The target is a core-binding (CB) domain-containing protein from Enterococcaceae.

Target sequence: MVINIDFQSSLIEMELTDRARGLTEKSIKKNNKVLNMFFRYLEDQFQISSLDQLKLAHIKMFKAYKKGEENAESYVNVFLRSIRAMCIYAENEDYMTQQENSTLRVKWMKRAKENS

Starting minibinder: DEEAFEELEDEAESEAEDADLEGLTFEEAREKLGERFKKMLEKGKEIFKTASQALKRRIVRALRRFRRRLNRRLAEVAEENAQQ

Computed backbone of the complex, before any changes:
């Protein structure tokens, strides 16, 4: 059972947590920028606004979307690393169970060395 | 800073215990409790601006404890509704 907070509040909570554990401003700012793009994509394409609505399919479609923009694989992986960090945060703060998070993280973080 | 943090802790405890959830659906209670967390989160963010690193860690722990208490209140609503 998890209270409902929006993506913006989740970003604030992640930011405070990261600052408290000593991450740099540069690292926090980069994560915020990347995750804001992801959350806007989710809101625009799927009308979801909170972490409890997030499904594996959403992450897979975002990955495909970024690859369809002809981005380098290393650039796409920047987004996926921040999304993974968000999923770890969500599990640590009880927004997701370990089983839910394993489902979300399985196979979407595969490094794309293959030609696309 | 320390004084503002003590006020945050007192308010968080009161907000968790004093929330009137009687008669609410699960989704109504969930949304009401979520708004209370959002309010405390913003207050914590303000204190962060001038907080020492040690105080930052204490604020995060207090916010985490507060969220867990809200989640417990929400679980009680779900259980009560299921028994009707």
């Amino acid at each position: 059972m998890v209270i409902n907070i929006d993506f913006q509040s989740s970003l604030i909570e992640m930011e405070l947590t990261d600052r408290a554990r000593g991450l740099t401003e540069k690292s926090i700012k980069k994560n915020n920028k990347v995750l804001n793009m992801f959350f806007r994509y989710l809101e625009d394409q799927f009308q979801i606004s909170s972490l409890d609505q997030l499904k594996l399919a959403h992450i897979k479609m975002f990955k495909a979307y970024k690859k369809g923009e002809e981005n380098a694989e290393s650039y796409v992986n920047v987004f996926l690393r921040s999304i993974r960090a968000m999923c770890i945060y969500a599990e640590n703060e009880d927004y997701m169970t370990q089983q839910e998070n394993s489902t979300l993280r399985v196979k979407w973080m595969k490094r794309a060395k293959e030609n696309s | 800073d320390e004084e503002a943090f003590e006020e945050l802790e007192d308010e968080a405890e009161s907000e968790a215990e004093d929330a009137d959830l009687e008669g609410l659906t699960f989704e109504e209670a969930r949304e009401k409790l979520g708004e209370r967390f959002k309010k405390m989160l913003e207050k914590g963010k303000e204190i962060f601006k001038t907080a020492s690193q040690a105080l930052k860690r204490r604020i995060v722990r207090a916010l985490r404890r507060f969220r867990r208490r809200l989640n417990r209140r929400l679980a009680e609503v779900a259980e009560e509704n299921a028994q009707q």

All structures and outcomes here are computed, not measured, and every verdict on binding rests on how a predicted interface scores.

What happens when the starting binder takes Phe26→Ile/Leu41→Lys, both in its second helix?

Result: The design is expected to be a much weaker binder, and no reliable bound arrangement emerges. In the starting design, Phe26 rests on target Met1, while Leu41 lies against target Ser9, Ile12 and Glu13. Lysine would bring a charge into that partly greasy patch, a plausible cost, although either swap could be responsible. The starting design remains the baseline.

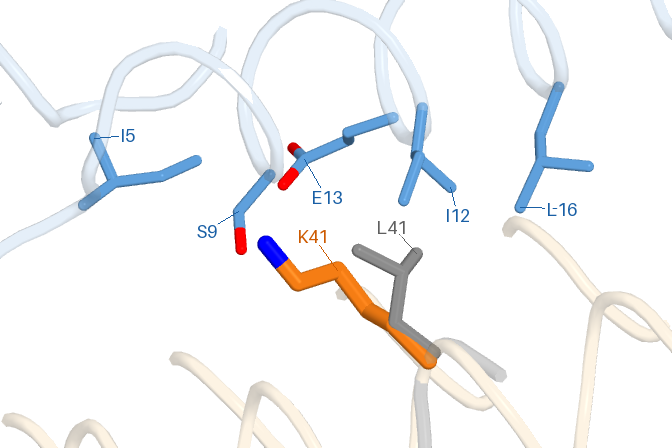
Leu41→Lys near target Ser9, Ile12 and Glu13, with the old side chain gray, the new one orange and target residues blue. Here and below, any dashes link polar atoms that lie close in one sampled model; the description keeps to bonds found in a majority of the models.

How does the binder fare with Lys39→Val/Arg57→Gln, in its second and third helices respectively?

Result: The modelled interface improves, and this design becomes the baseline. Position 39 has no consistent contact with the target before or after. Gln57 keeps arginine's packing against target Ala20 and adds a hydrogen bond to that residue's backbone. The new bond is an appealing explanation, but an indirect contribution from Val39 cannot be excluded.

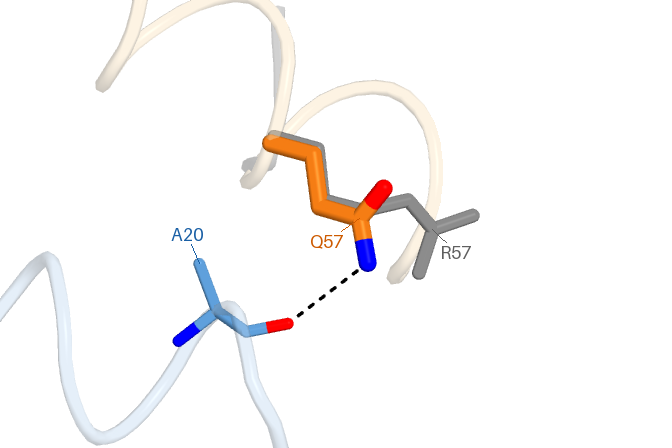
Arg57→Gln beside target Ala20.

Does Lys45→Arg, in the binder's second helix, make a difference?

Result: The score is essentially unchanged, so the baseline stays. Lysine touches target Leu16, and the longer arginine reaches target Ile12 as well. Some packing appears elsewhere, but binder Arg30 and Glu31 lose hydrogen bonds to target Asn4, so gains and losses may cancel.

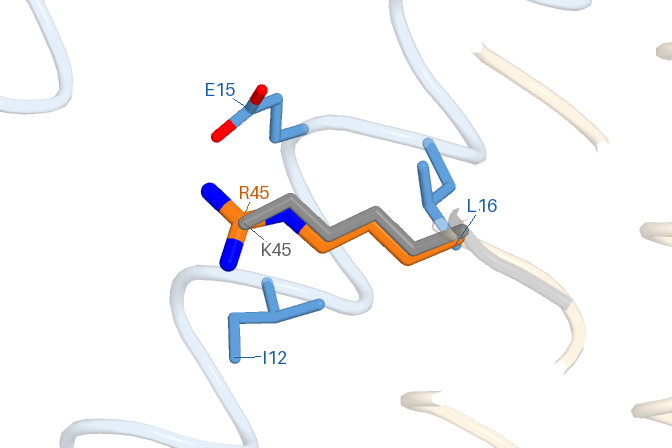
Lys45→Arg with target Ile12, Glu15 and Leu16.

What about Lys38→His, earlier in the same helix?

Result: This swap is computed to be favorable and is carried forward. Lysine's salt bridge with target Asp6 gives way to a hydrogen bond from histidine to target Ser9, and binder Glu42 and Lys45 now pack against target Ile12. An exposed salt bridge is often worth little because water competes for both charges. The compact, polar ring may let this helix sit more snugly.

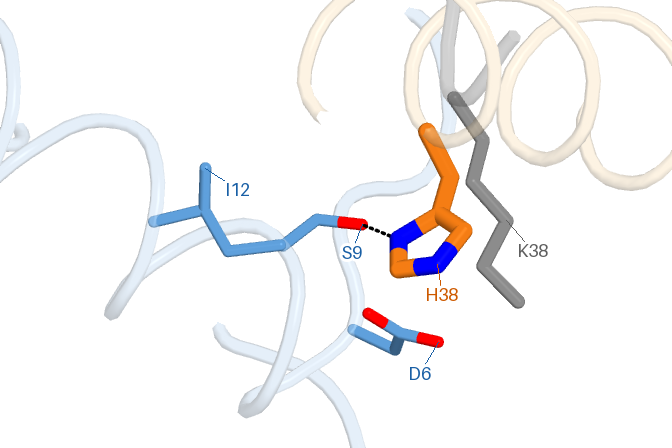
Lys38→His with target Asp6, Ser9 and Ile12.

How does the second helix respond to Leu41→Pro/Phe48→Ile?

Result: The modelled interface deteriorates sharply, to the point that the binder cannot be placed with confidence. In the baseline, Leu41 covers target Ser9, Ile12 and Glu13, and Phe48 lies on target Leu16 and Arg19. Proline cannot donate the backbone hydrogen bond a helix needs, and isoleucine offers less surface than phenylalanine. Either could do harm, and neither is kept.

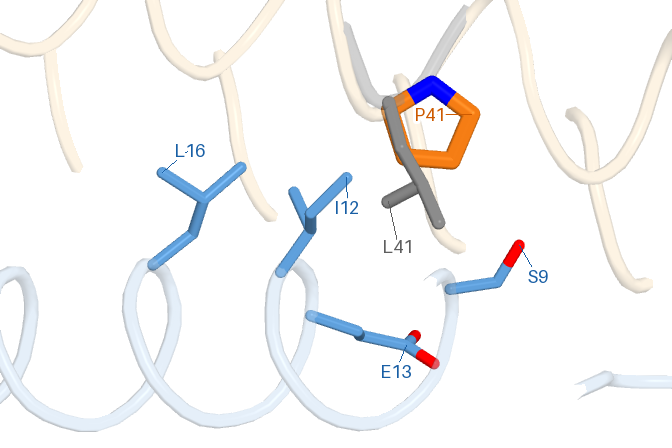
Leu41→Pro, laid onto the baseline's pose, with target Ser9, Ile12, Glu13 and Leu16.

What does Leu74→Met do in the binder's third helix?

Result: The design is far inferior by the score and is dropped. Leucine packs against target Val2 and Ile3, in the loop at the start of the target chain, whereas methionine only grazes target Met1 and Ile3. Binder Val60 also loses target Thr17. Both side chains are hydrophobic, so the difference may lie in methionine's flexible, unbranched shape.

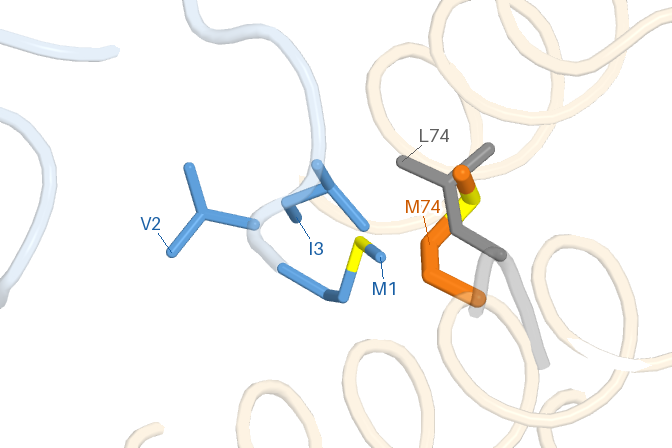
Leu74→Met with target Met1, Val2 and Ile3.

Suppose the second helix takes two lysines, through Arg30→Lys/Glu42→Lys?

Result: A weaker binder is expected, so the baseline stands. Lys30 retains the salt bridge with target Asp52 and the contacts with target Ile3 and Asn4, but lacks arginine's hydrogen bond to the backbone of target Val2. Lys42 only brushes target Ile12, against which glutamate packs. A new salt bridge from binder Lys45 to target Glu15 apparently fails to offset these losses.

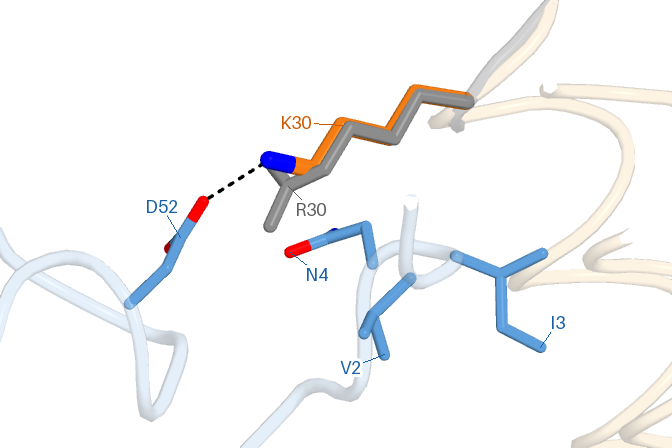
Arg30→Lys with target Val2, Ile3, Asn4 and Asp52.

What follows from Leu41→Met on its own?

Result: The swap is computed to be strongly unfavorable and is discarded. Methionine still touches target Ile12 and Glu13 but gives up target Ser9. Its neighbors shift too: binder Phe37 loses target Glu13, and binder Glu42 and Lys45 lose target Ile12, despite new packing on target Ile5. This design isolates position 41, and it suggests that leucine's shape matters beyond its greasiness.

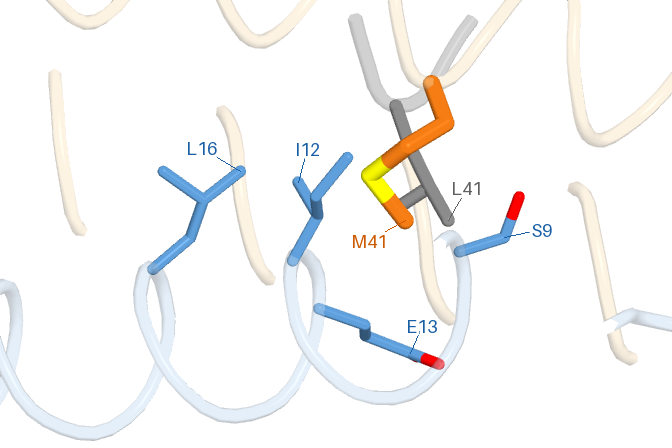
Leu41→Met with target Ser9, Ile12, Glu13 and Leu16.

How does Leu70→Val play out in the third helix?

Result: The modelled interface deteriorates greatly, and Leu70 stays. Both residues pack on target Ile3, so the direct contact does not explain the drop. However, binder Leu33 loses that same Ile3, and binder Arg30 loses its backbone hydrogen bond with target Asn4. The shorter valine, which is also less at home in a helix, may support this region less well.

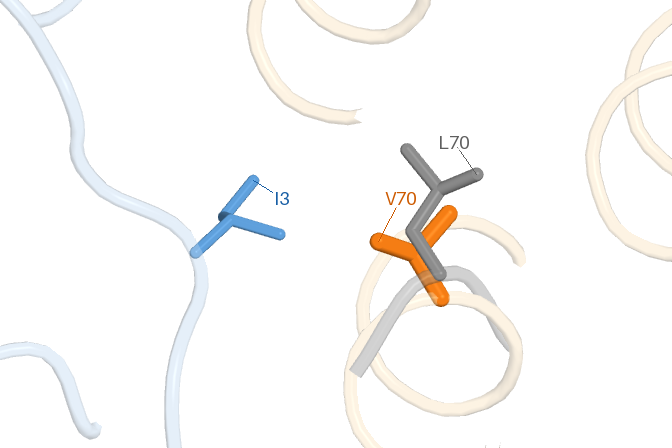
Leu70→Val beside target Ile3.

What is the effect of Phe37→Gln/Glu42→Pro, both in the second helix?

Result: The pair is computed to be highly unfavorable, leaving no dependable model of the complex, and is set aside. In the baseline, Phe37 spans target Ile3 and Glu13, while Glu42 leans on target Ile12. One swap replaces a broad aromatic surface with a polar amide, and the other probably distorts the helix. Their shares of the damage cannot be separated.

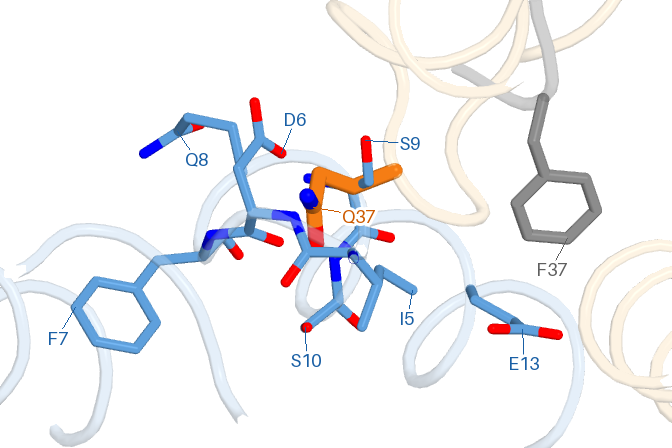
Phe37→Gln, laid onto the baseline's pose, with target Ile5 through Ser10 and Glu13.

Back in the third helix, how does Leu74→Ile fare?

Result: Predicted binding is about the same, and the baseline keeps leucine. Isoleucine packs on target Met1 instead of Val2 and Ile3, and binder Arg30 and Leu33 also lose target Ile3. Lost contacts alone therefore do not account for methionine's poor showing here. The position may simply prefer a branched hydrophobic residue that sits firmly on some part of the target's loop.

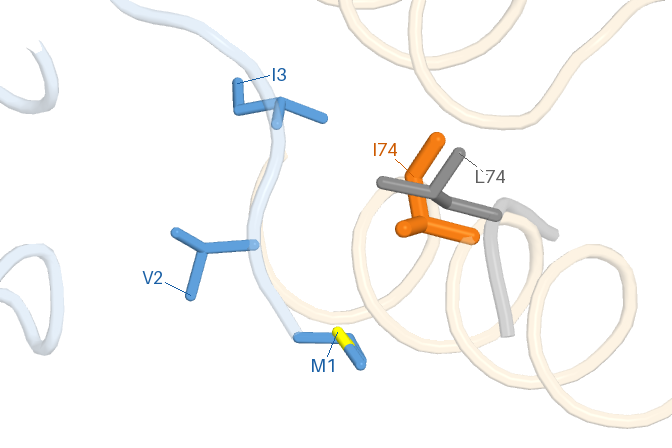
Leu74→Ile with target Met1, Val2 and Ile3.

What comes of Arg30→Lys/Leu63→Ala, which alters both the second and third helices?

Result: This design is expected to be a far weaker binder and is not retained. Lys30 again keeps the salt bridge to target Asp52 but misses the backbone of target Val2. Leu63 only skims target Leu16, and alanine makes no lasting contact, yet binder Lys45, Lys56 and Val60 lose target Leu16, Ala20 and Thr17 respectively. The drop exceeds that of the earlier Lys30 design, hinting that Leu63 supports its neighbors, though neither swap is tested alone.

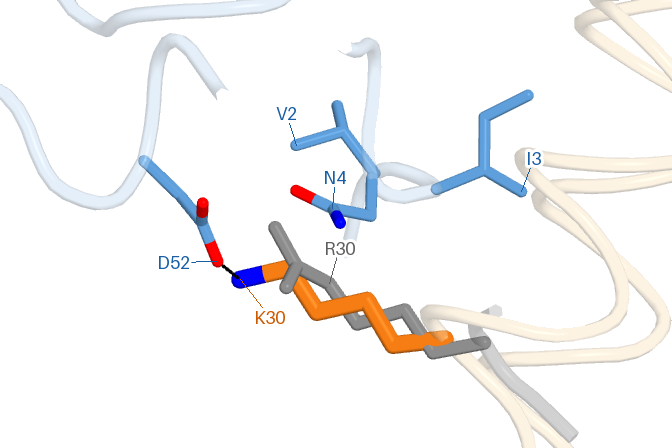
Arg30→Lys with target Val2, Ile3, Asn4 and Asp52.

And if the same positions take Arg30→Thr/Leu63→Tyr?

Result: By the score, the design is greatly inferior, and the baseline holds. Threonine still packs on target Ile3 and Asn4, but the salt bridge to target Asp52 and the hydrogen bonds to target Val2 and Asn4 vanish. Tyr63 does pack against target Leu16. That gain may be too small to repay the lost polar network, or the bulky ring may itself crowd the binder.

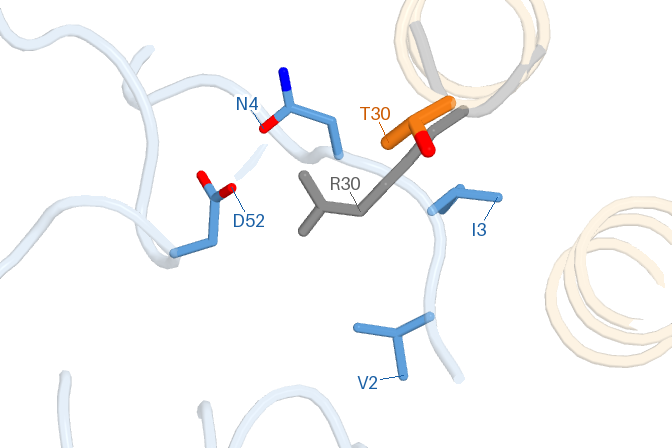
Arg30→Thr with target Val2, Ile3, Asn4 and Asp52.

Where does Gly44→Ala/Lys56→Met lead, with one swap in the second helix and one in the third?

Result: The design is expected to be a stronger binder and becomes the baseline. Lys56 touches target Ala20, while methionine covers both Ala20 and target Arg19, and it removes a positive charge from near that arginine. Ala44, like glycine, only grazes target Leu16, but alanine generally stabilizes a helix. Better packing and a steadier helix could both contribute.

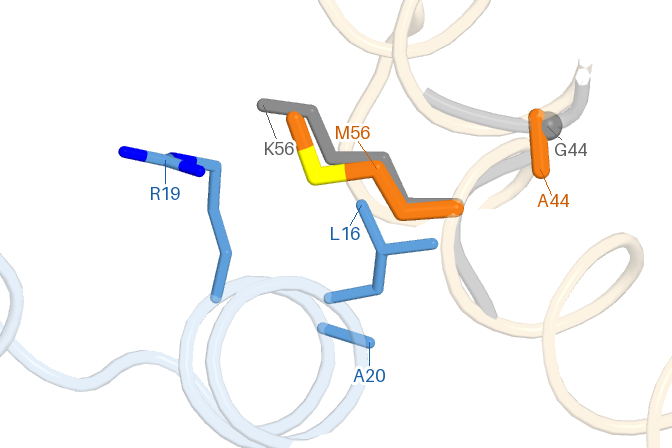
Lys56→Met and Gly44→Ala with target Leu16, Arg19 and Ala20.

How does this baseline respond to Glu31→Asn/Lys45→Arg in the second helix?

Result: The modelled interface is neither better nor worse to any clear degree, and the swaps are left behind. Asn31 forms a hydrogen bond to target Asn4, which glutamate scarcely reaches. Arg45 adds target Leu16 to lysine's contact with target Ile12, while binder His38 loses target Gln8. Extra contacts do not necessarily bring a predicted gain.

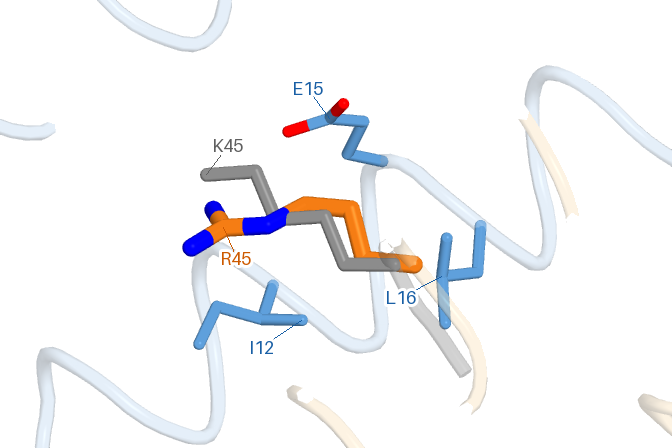
Lys45→Arg with target Ile12, Glu15 and Leu16.

What happens with Gly34→Ser in the second helix and Arg67→His in the third?

Result: Together they are computed to be very unfavorable, so the baseline is unchanged. Arg67 forms salt bridges with target Glu13 and Glu93, and hydrogen bonds with target Tyr95 and the Glu93 backbone. Histidine, shorter and mostly neutral, keeps only the packing on target Ile3 and Tyr95. Ser34 gains a hydrogen bond to the backbone of target Asn4, but binder Arg30 loses its own. Dismantling the Arg67 network is the likelier cause, though the swap is not isolated.

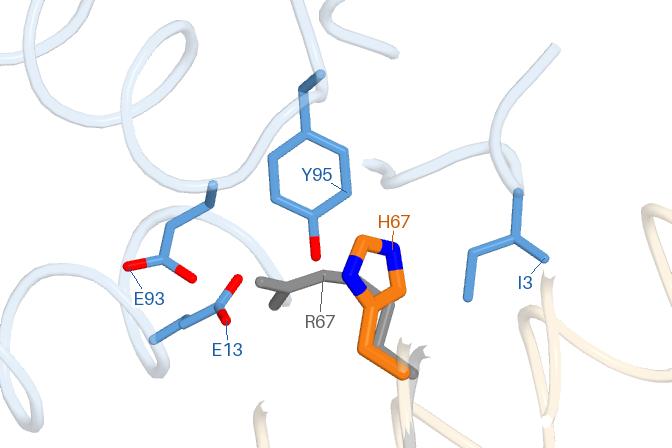
Arg67→His with target Ile3, Glu13, Glu93 and Tyr95.

What does Lys45→Arg do by itself, now that the binder carries His38, Ala44 and Met56?

Result: The swap is computed to be neutral, and lysine stays. Arginine touches target Ile12 and Leu16, where lysine touches only Ile12. As in the earlier designs, the two long, positive side chains appear interchangeable here.

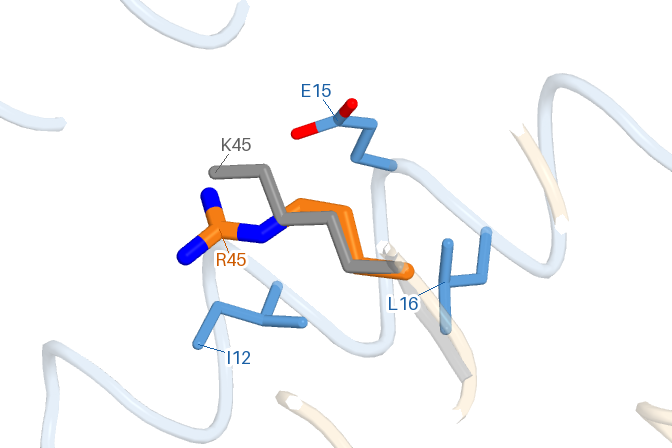
Lys45→Arg with target Ile12, Glu15 and Leu16.

How does the second helix fare with His38→Leu/Phe48→Lys?

Result: The modelled interface deteriorates, and both swaps are dropped. Leu38 gives up histidine's hydrogen bond to target Ser9 and its packing on target Gln8. Lys48 still touches target Leu16 and gains a salt bridge with target Glu15, but it places a positive charge close to target Arg19, against which phenylalanine packs. Both the lost bond and the repulsion may count.

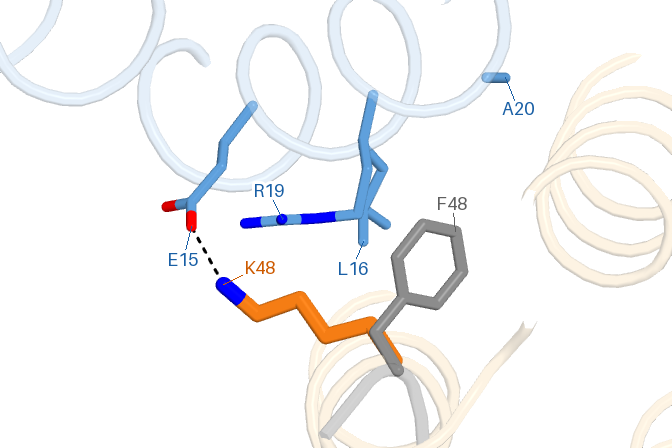
Phe48→Lys with target Glu15, Leu16, Arg19 and Ala20.

The best design overall carries Lys38→His/Lys39→Val/Gly44→Ala/Lys56→Met/Arg57→Gln. It has a confidently modelled interface and is expected to be a much stronger binder than the starting design.

Final sequence: DEEAFEELEDEAESEAEDADLEGLTFEEAREKLGERFHVMLEKAKEIFKTASQALMQRIVRALRRFRRRLNRRLAEVAEENAQQ

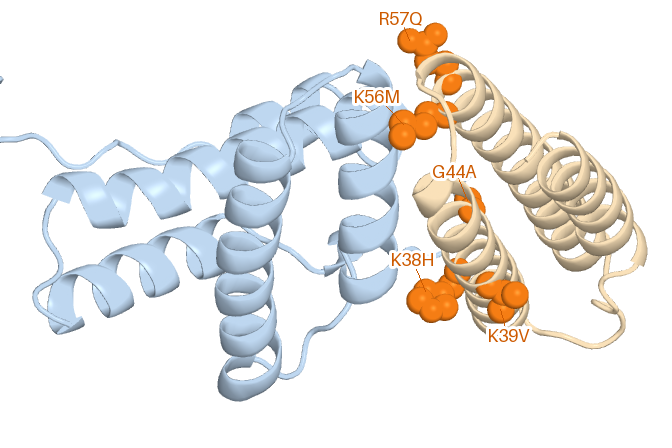
The whole final complex, with the target pale blue, the binder pale orange and the side chains that differ from the start as orange spheres.

For this target, the predictions favor a binder whose second and third helices cover the target's opening loop and the helical stretch from Gln8 to Ala20. Single swaps give the firmest evidence: leucine at binder position 41 against target Ser9, Ile12 and Glu13, leucine at 70 against target Ile3, leucine or isoleucine at 74 on the loop, and histidine at 38 bonding to target Ser9. Binder position 45 accepts lysine or arginine.

Paired swaps suggest, less firmly, keeping binder Arg30 for target Asp52 and the Val2 backbone, and binder Arg67 for target Glu13, Glu93 and Tyr95. They also support aromatic residues at binder positions 37 and 48, leucine at 63, alanine at 44, and uncharged Met56 and Gln57 near target Arg19 and Ala20. The predictions argue against methionine at 41 or 74 and valine at 70, and probably against proline within the second helix or lysine at 41 or 48.